Researcher: The target is the CID domain of HUA2-LIKE 2 from Arabidopsis thaliana, and the site is a mostly helical surface with adjoining loops.

Target sequence: DVQSTRESYEDALCSLVRTKESIGRATCLAMDLMKFGVSAKAMEILAHTLESESNLKRRVDLFFLVDSIAQCSKGLKGDTGCVYLSAIQVILPRLLAAAVPAGATTQENRKQCLKVLKLWLERRILPESIVRHHIRELDSHS

Starting nanobody: EVQLVESGGGVVQPGRSLRLSCAASGFDISVSIMHWVRQAPGKGLEWIGNIISKSFIDYNPSLKSLVTISRDDSTNTLYLQMNSLRAEDTAIYYCARVELPLSFDGKPKIYWGKGTLVTVSS

Computed backbone of the complex, before any changes:
Amino acid sequence: DVQSTRESYEDALCSLVRTKESIGRATCLAMDLMKFGVSAKAMEILAHTLESESNLKRRVDLFFLVDSIAQCSKGLKGDTGCVYLSAIQVILPRLLAAAVPAGATTQENRKQCLKVLKLWLERRILPESIVRHHIRELDSHS
Amino acid sequence: EVQLVESGGGVVQPGRSLRLSCAASGFDISVSIMHWVRQAPGKGLEWIGNIISKSFIDYNPSLKSLVTISRDDSTNTLYLQMNSLRAEDTAIYYCARVELPLSFDGKPKIYWGKGTLVTVSS
Repeated sequence: DVQSTRESYEDALCSLVRTKESIGRATCLAMDLMKFGVSAKAMEILAHTLESESNLKRRVDLFFLVDSIAQCSKGLKGDTGCVYLSAIQVILPRLLAAAVPAGATTQENRKQCLKVLKLWLERRILPESIVRHHIRELDSHS
Repeated sequence: EVQLVESGGGVVQPGRSLRLSCAASGFDISVSIMHWVRQAPGKGLEWIGNIISKSFIDYNPSLKSLVTISRDDSTNTLYLQMNSLRAEDTAIYYCARVELPLSFDGKPKIYWGKGTLVTVSS
């Protein structure tokens, strides 16, 4: 049911690591939540988790989950995945601010998030002008 | 080591049903995206469908009314149920695991099973 799926998703975020298995599991749960019609809640939980994370490396791991959700959604037939793509597009400034917080020691976070955005440009994950804007913003602060 | 082993193929009469199995090892099927694909003699690959989760299954529109994809997480096994089989359904049926495209991991890998032959013949 939706409640147990939401709880599993929250647990997966809590234990997320940068492996295909961990990110894949969380991504599949996110797809279930979209099917249940609660994709906005799933993205809010992810954004909040990312904002609350004190470990800079884990912030990147959580942003790679955003990446996985976006790319998986783009690969779905028709308009099925546009719910997550639209949601990600709207909150991307918030997600990036959380993934690459202000400070002297976030160069690795910046590098990894730029890598994701550049791949999104190549693969047309989000509208080109939006992705280029965020690439420019991250590059200008280095 | 990732391994995918299909079974359940054989000779079946037109109009009958058949269930194929894909036993997976070396990874957890419940957190993976799995596909069924077939190849008829002398033809290219034809995508049948995929399963992202128990609630999210997608099918080739031309086959949607004839097939059902399911999985059993406790046995790490993927299934393809085929109904009302016809001669044109004669093919080698493969299961496949396609890795999620992740920006930190380069090109996603595709893992193929060996296939199981289904022959629909009277």

Modeller: Every structure and binding verdict here comes from computation, not measurement. Numbering is sequential along each chain, rather than by an antibody scheme. Replacements are in the nanobody, and each variant is built on and compared with the incumbent, the best design so far.

Researcher: Give a verdict on E99D, L100F and S103A in CDR3: tighter, looser or the same?

Modeller: Tighter, by prediction, and this becomes the incumbent. Asp99 keeps the salt bridge to target Lys20, and the larger Phe100 adds target Cys28. Ala103 trades side-chain hydrogen bonds to target Asp67 and Gln71 for packing against target Phe64. No single replacement can take the credit.

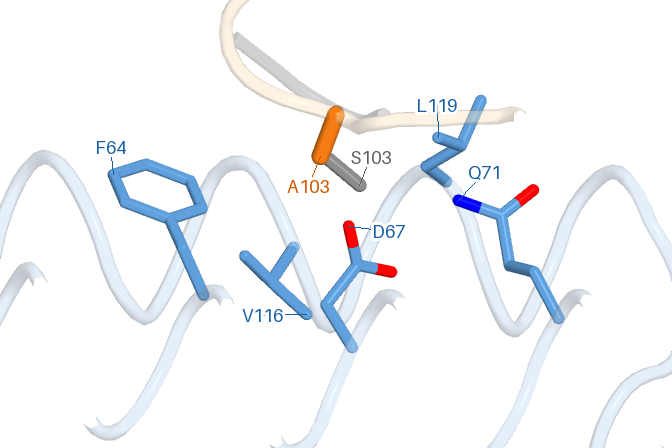
S103A, with the old side chain gray, the new one orange, and target residues including Phe64, Asp67 and Val116 blue. Here and below, any dashes link polar atoms that lie close in one sampled model; only those that persist from model to model count as bonds in the text.

Researcher: Would dropping F56Y, in CDR2, mean missing a better binder?

Modeller: No, predicted binding is about the same, so the incumbent stays. Tyr56 loses target Met31, Met34 and Lys35, while new hydrogen bonds from binder Ser55 may compensate.

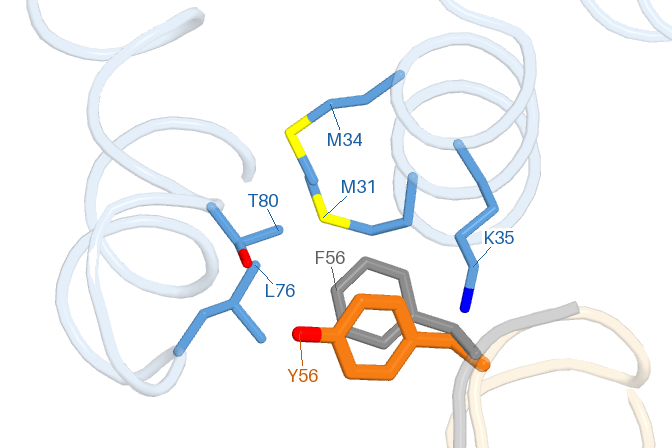
F56Y beside target Met31, Met34 and Leu76.

Researcher: Does binding survive D28T, in CDR1, intact?

Modeller: Yes, intact in the model, though the incumbent stands. Asp28 only grazes target Arg25 and Thr28 has no lasting contact, so little seems at stake.

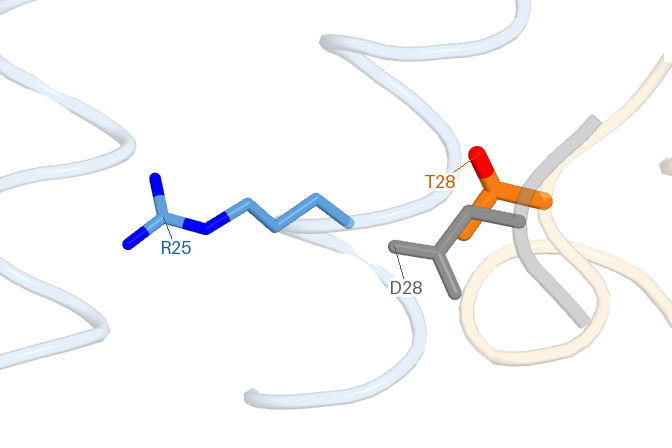
D28T near target Arg25.

Researcher: Do S55E, D58Y and F100H leave binding intact?

Modeller: No, they impair predicted binding and are discarded. Glu55 adds target Lys35 and Phe36, and Tyr58 hydrogen-bonds to target Lys77's backbone. However, His100 loses target Gly24, Cys28 and Cys72, and CDR2 loses target Met31. The lost packing may outweigh the gains.

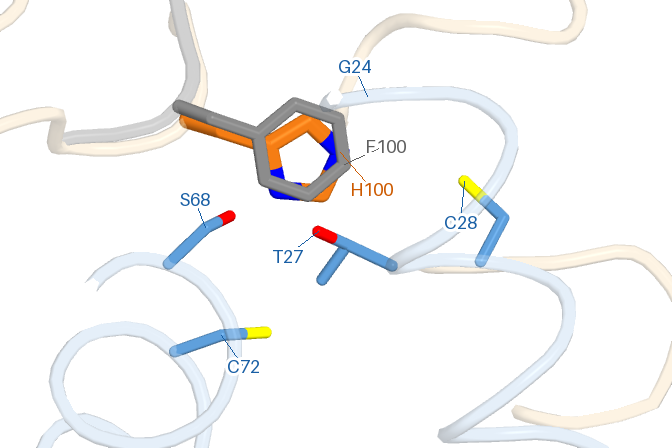
F100H among target Gly24, Thr27, Cys28 and Cys72.

Researcher: Explain briefly how F100Q with P108Q changes binding.

Modeller: The pair erodes modelled binding and is set aside. Gln100 retains only target Cys72, and Gln108 gives up a faint touch on target Arg123. Binder Pro101 also loses its backbone hydrogen bond to target Gln71, which may contribute.

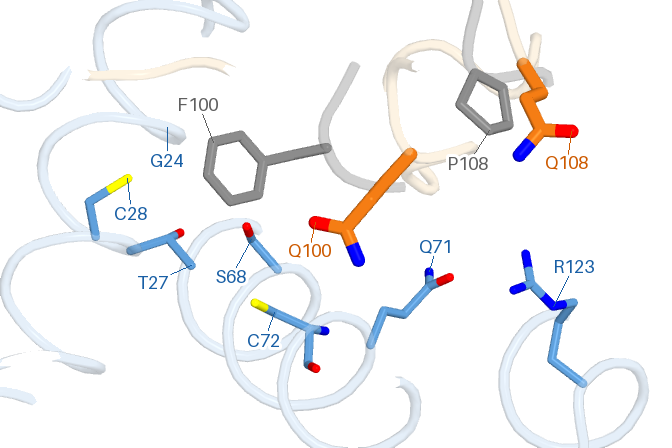
F100Q and P108Q with target Gln71, Cys72 and Arg123.

Researcher: Is V31E tighter, looser or the same?

Modeller: The same, as computed, so Val31 stays. Glu31 forms a salt bridge with target Arg25 but also lies against target Glu21, whose like charge may cancel the benefit.

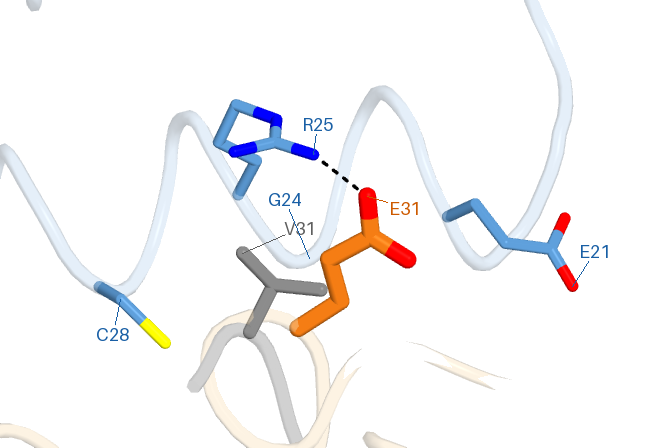
V31E beside target Glu21 and Arg25.

Researcher: If I drop the variant with V31A, K54P and D58N, do I miss a better binder?

Modeller: Yes, it is predicted to bind slightly better and becomes the incumbent. Ala31 touches target Glu21 as well as Arg25, and binder Ser55 gains a hydrogen bond to target Asp32. Pro54 and Asn58 hardly engage the target, so any contribution from them is probably indirect.

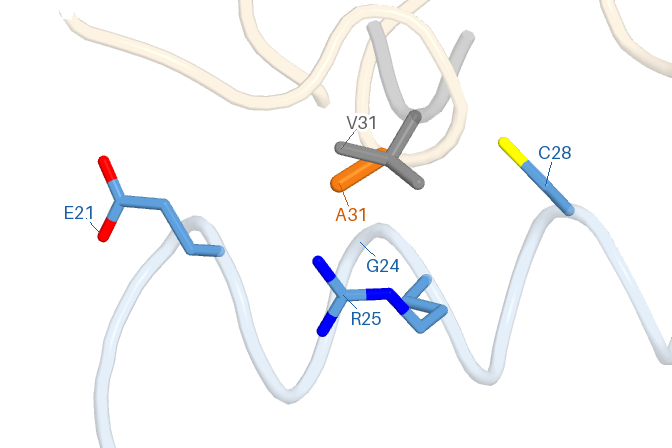
V31A with target Glu21, Gly24 and Arg25.

Researcher: Does binding survive A31V with F56Y?

Modeller: It weakens in the prediction, so neither is kept. Val31 loses target Glu21. Tyr56's hydroxyl bonds to target Thr80, but binder Ser55 loses its backbone hydrogen bond to target Asp32. Since F56Y alone is neutral on an earlier incumbent, suspicion leans toward valine.

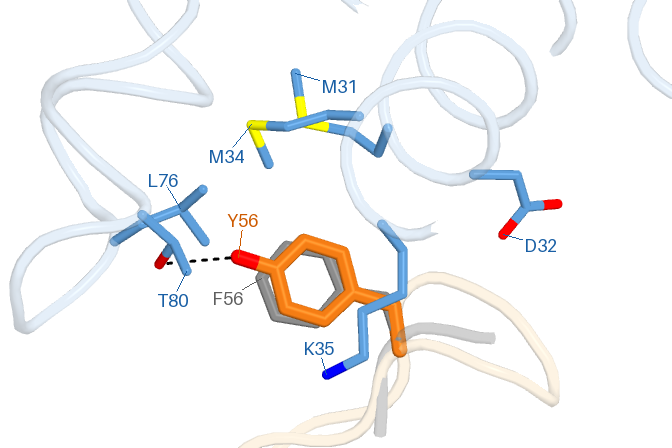
F56Y with target Met31, Lys35 and Thr80.

Researcher: Do F100Y and A103H leave binding intact?

Modeller: No, predicted binding falls sharply, and the incumbent stays. The variant cannot be placed reliably on the target, so contacts cannot explain it. Histidine might crowd the spot where Ala103 meets target Phe64 and Val116, but that is conjecture.

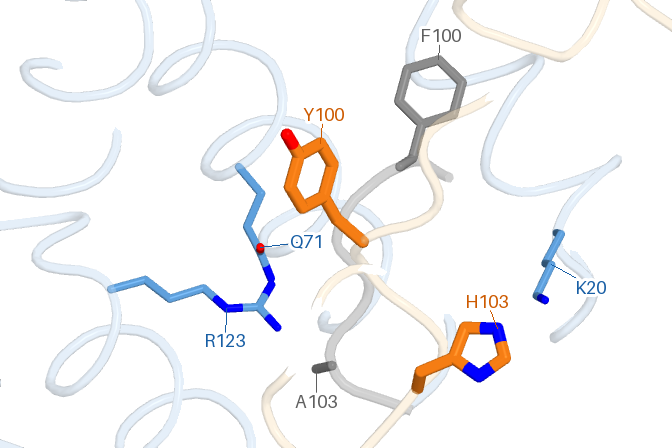
F100Y and A103H, with the old binder laid onto the new pose, near target Lys20, Gln71 and Arg123.

Researcher: How do A31V, F56V and D99E change binding?

Modeller: They erode computed binding and are not retained. Val31 again loses target Glu21, Val56 reaches only target Met31, and the longer Glu99 still pairs with target Lys20. Binder Pro101 loses its hydrogen bond to target Gln71. The cause is not isolated.

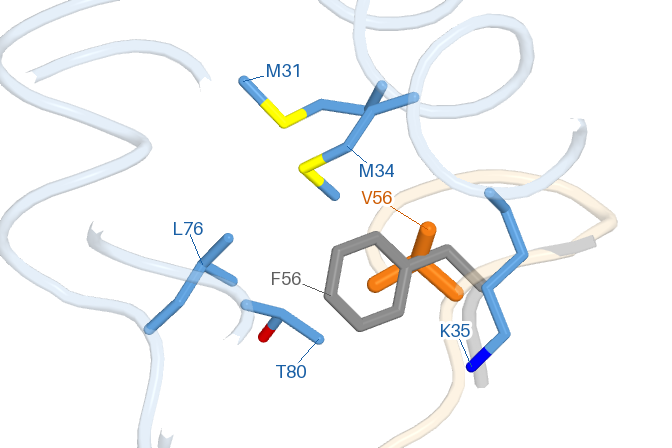
F56V beside target Met31, Met34 and Leu76.

Researcher: What is the verdict on S55Y?

Modeller: Tighter in the model, making it the incumbent. Tyr55 gives up serine's side-chain hydrogen bond to target Asp32 but keeps the backbone one, and meets target Phe36 instead of Lys35. Aromatic packing plausibly supplies the gain.

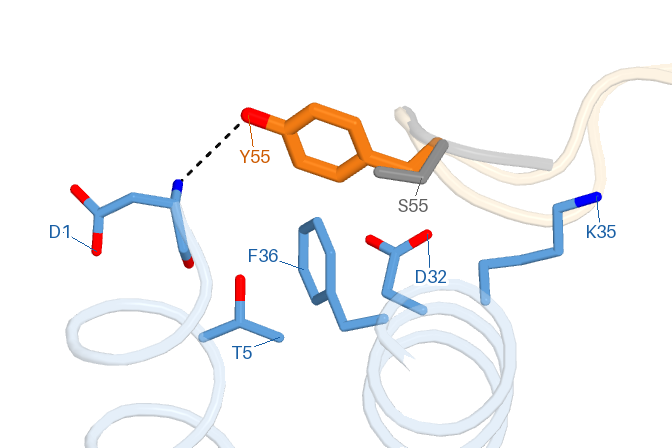
S55Y with target Asp32, Lys35 and Phe36.

Researcher: Would leaving A103I off the panel cost me a better binder?

Modeller: No, drop it; predicted binding declines. Ile103 adds target Lys115 and Leu119 but loses the backbone hydrogen bond to target Asp67. Its branched bulk probably displaces the loop.

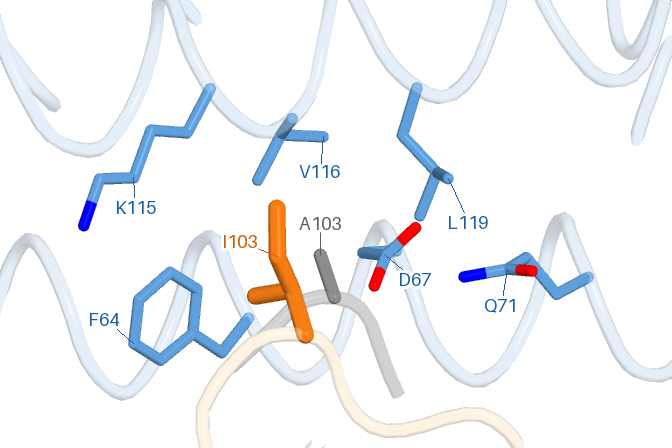
A103I among target Phe64, Asp67, Lys115 and Leu119.

Researcher: Does binding survive F56V alone?

Modeller: Yes, intact by prediction, though Phe56 stays. Val56 keeps target Met31 while shedding target Met34, Lys35, Leu76 and Thr80. Either those contacts are worth little, or gains elsewhere compensate, such as binder Ser30's hydrogen bond to target Arg25.

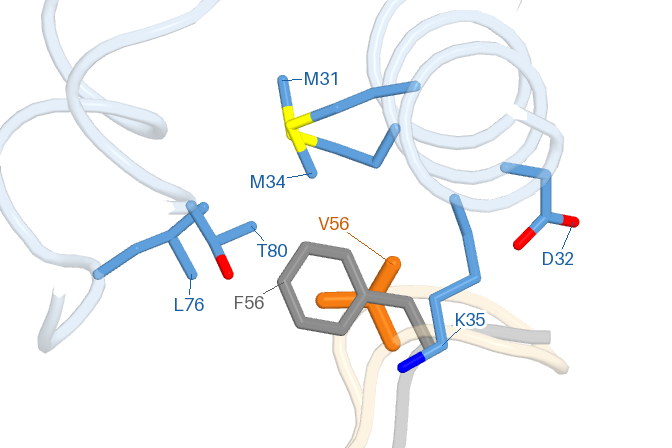
F56V with target Met31, Leu76 and Thr80.

Researcher: Do A31F, P101Y and F104M leave binding intact?

Modeller: No, they severely impair modelled binding and are discarded. Phe31 loses target Glu21. Tyr101 reaches target Leu119 and Arg123 but forfeits the backbone hydrogen bond to target Gln71. Met104 keeps its predecessor's partners and adds target Lys20. Losing proline's rigidity or phenylalanine's flat ring might matter.

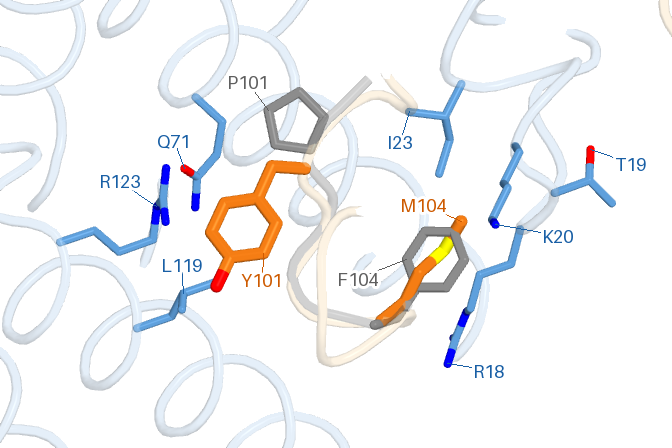
F104M and P101Y with target Arg18, Ile23, Gln71 and Arg123.

Researcher: What does F104I do?

Modeller: It erodes predicted binding, so Phe104 remains. Ile104 keeps target Arg18 and Phe64 but loses target Thr19 and Ile23, suggesting that the ring spans this patch better.

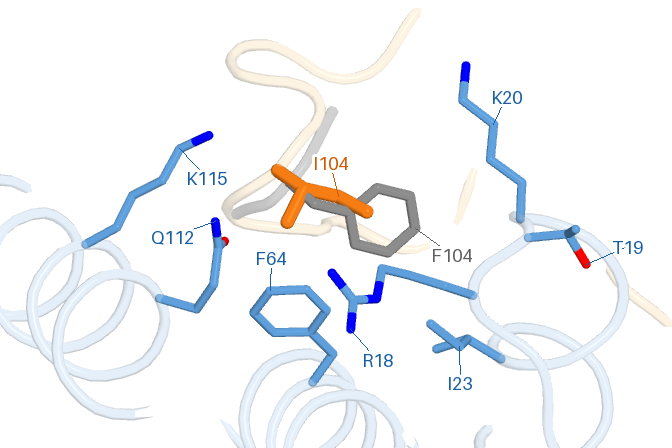
F104I among target Arg18, Thr19, Ile23 and Phe64.

Researcher: S32Y with F56V: tighter, looser or the same?

Modeller: Tighter, as computed, and both enter the incumbent. Ser32 merely brushes target Cys28, whereas the longer Tyr32 rests against target Glu21 and hydrogen-bonds to it. Val56 again holds only target Met31. Because F56V alone is neutral on the same background, Tyr32 probably earns the gain.

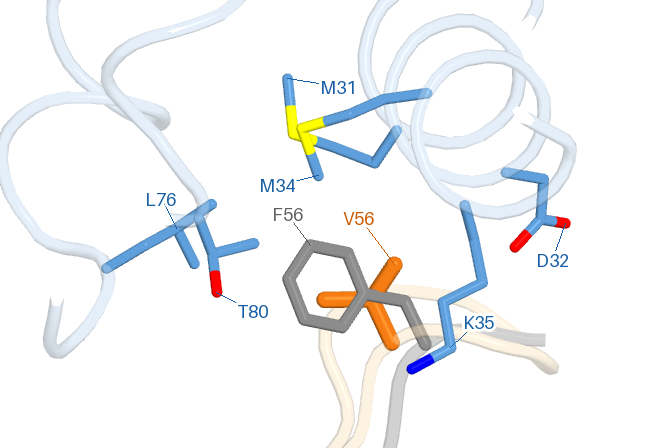
F56V near target Met31, Asp32 and Lys35.

Researcher: Would skipping the combination of D28T, Y55T and G106P mean missing a better binder?

Modeller: Yes, keep it as the incumbent; predicted binding is slightly better. Thr28 gives up a salt bridge to target Arg25 but replaces a like-charge approach to target Glu21 with a hydrogen bond. Thr55 preserves tyrosine's contacts and adds a hydrogen bond to target Asp32, while Pro106's backbone bonds to target Arg123. Their separate shares are unknown.

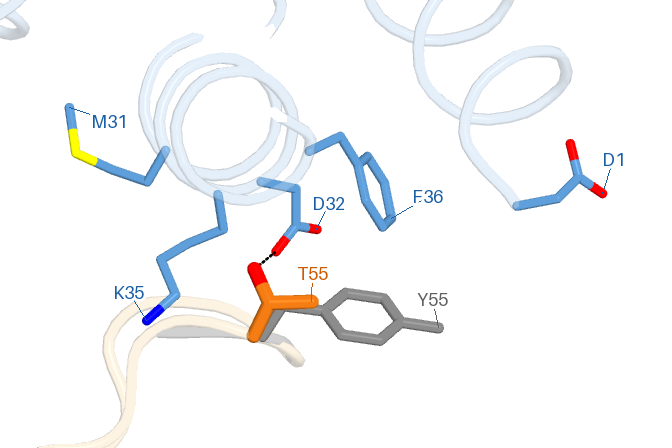
Y55T beside target Asp32, Lys35 and Phe36.

Researcher: Does binding survive Y32S with V56Y intact?

Modeller: No, it weakens greatly in the model, and the incumbent stands. Ser32 lets go of target Glu21, and binder Thr28 loses its hydrogen bond there too. Tyr56 exchanges target Met31 for Met34, Leu76 and Thr80. This fits an important role for Tyr32 without isolating it.

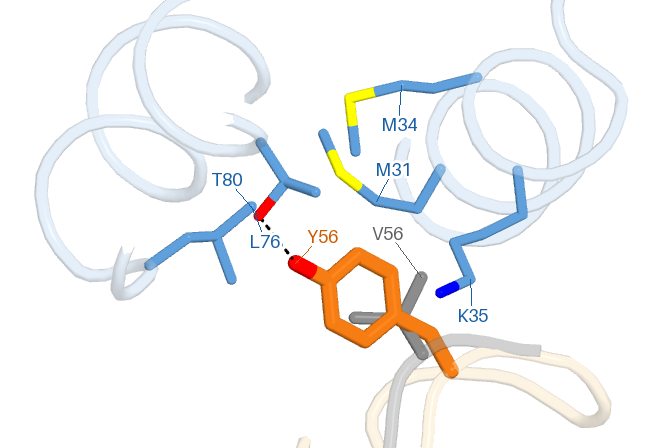
V56Y with target Met31, Met34, Leu76 and Thr80.

Researcher: Does F100T leave binding intact?

Modeller: Yes, and it improves predicted binding, becoming the incumbent. Thr100 leaves target Gly24, Thr27, Cys28 and Cys72 for Gln71. Binder Pro101 takes over from Pro106 in bonding to target Arg123, and binder Tyr32 gains target Lys20. The compact side chain may let the loop settle differently, a benefit not seen in the variants carrying histidine, glutamine or tyrosine here.

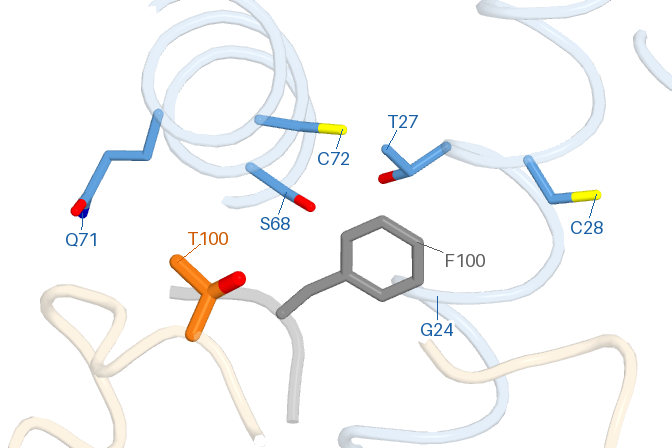
F100T among target Thr27, Cys28, Gln71 and Cys72.

Researcher: Which design is best overall?

Modeller: That one, with a confidently modelled interface and far better predicted binding than the start. It carries D28T, V31A, S32Y, K54P, S55T, F56V, D58N, E99D, L100T, S103A and G106P.

Final sequence: EVQLVESGGGVVQPGRSLRLSCAASGFTISAYIMHWVRQAPGKGLEWIGNIISPTVINYNPSLKSLVTISRDDSTNTLYLQMNSLRAEDTAIYYCARVDTPLAFDPKPKIYWGKGTLVTVSS

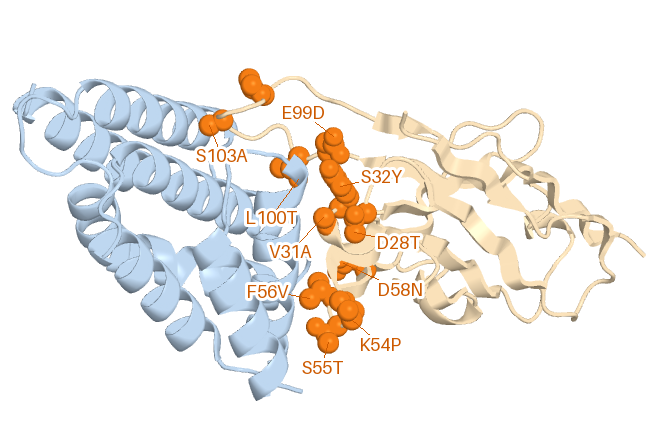
The final complex, with the target pale blue, the binder pale orange and side chains that differ from the start as orange spheres.

Researcher: What does this target want from a binder?

Modeller: In CDR3, the predictions favor designs with acidic Asp99 and Asp105 around target Lys20, and Phe104 against target Ile23 and Phe64. They prefer compact Thr100, with Pro101 beside it, and small Ala103, whose backbone reaches target Asp67.

In CDR1, they favor small Ala31 and neutral hydrogen-bond donors facing target Glu21, especially Tyr32. In CDR2, tyrosine or threonine at 55 engages target Asp32 and Phe36, while valine at 56 suffices against target Met31.

They argue against bulk at binder position 103, isoleucine at 104 and, less cleanly, removing Tyr32 or Pro101. Nor do they reward extra packing for its own sake: Ile103 touches more of the target and fares worse, while Thr100 touches less and fares better.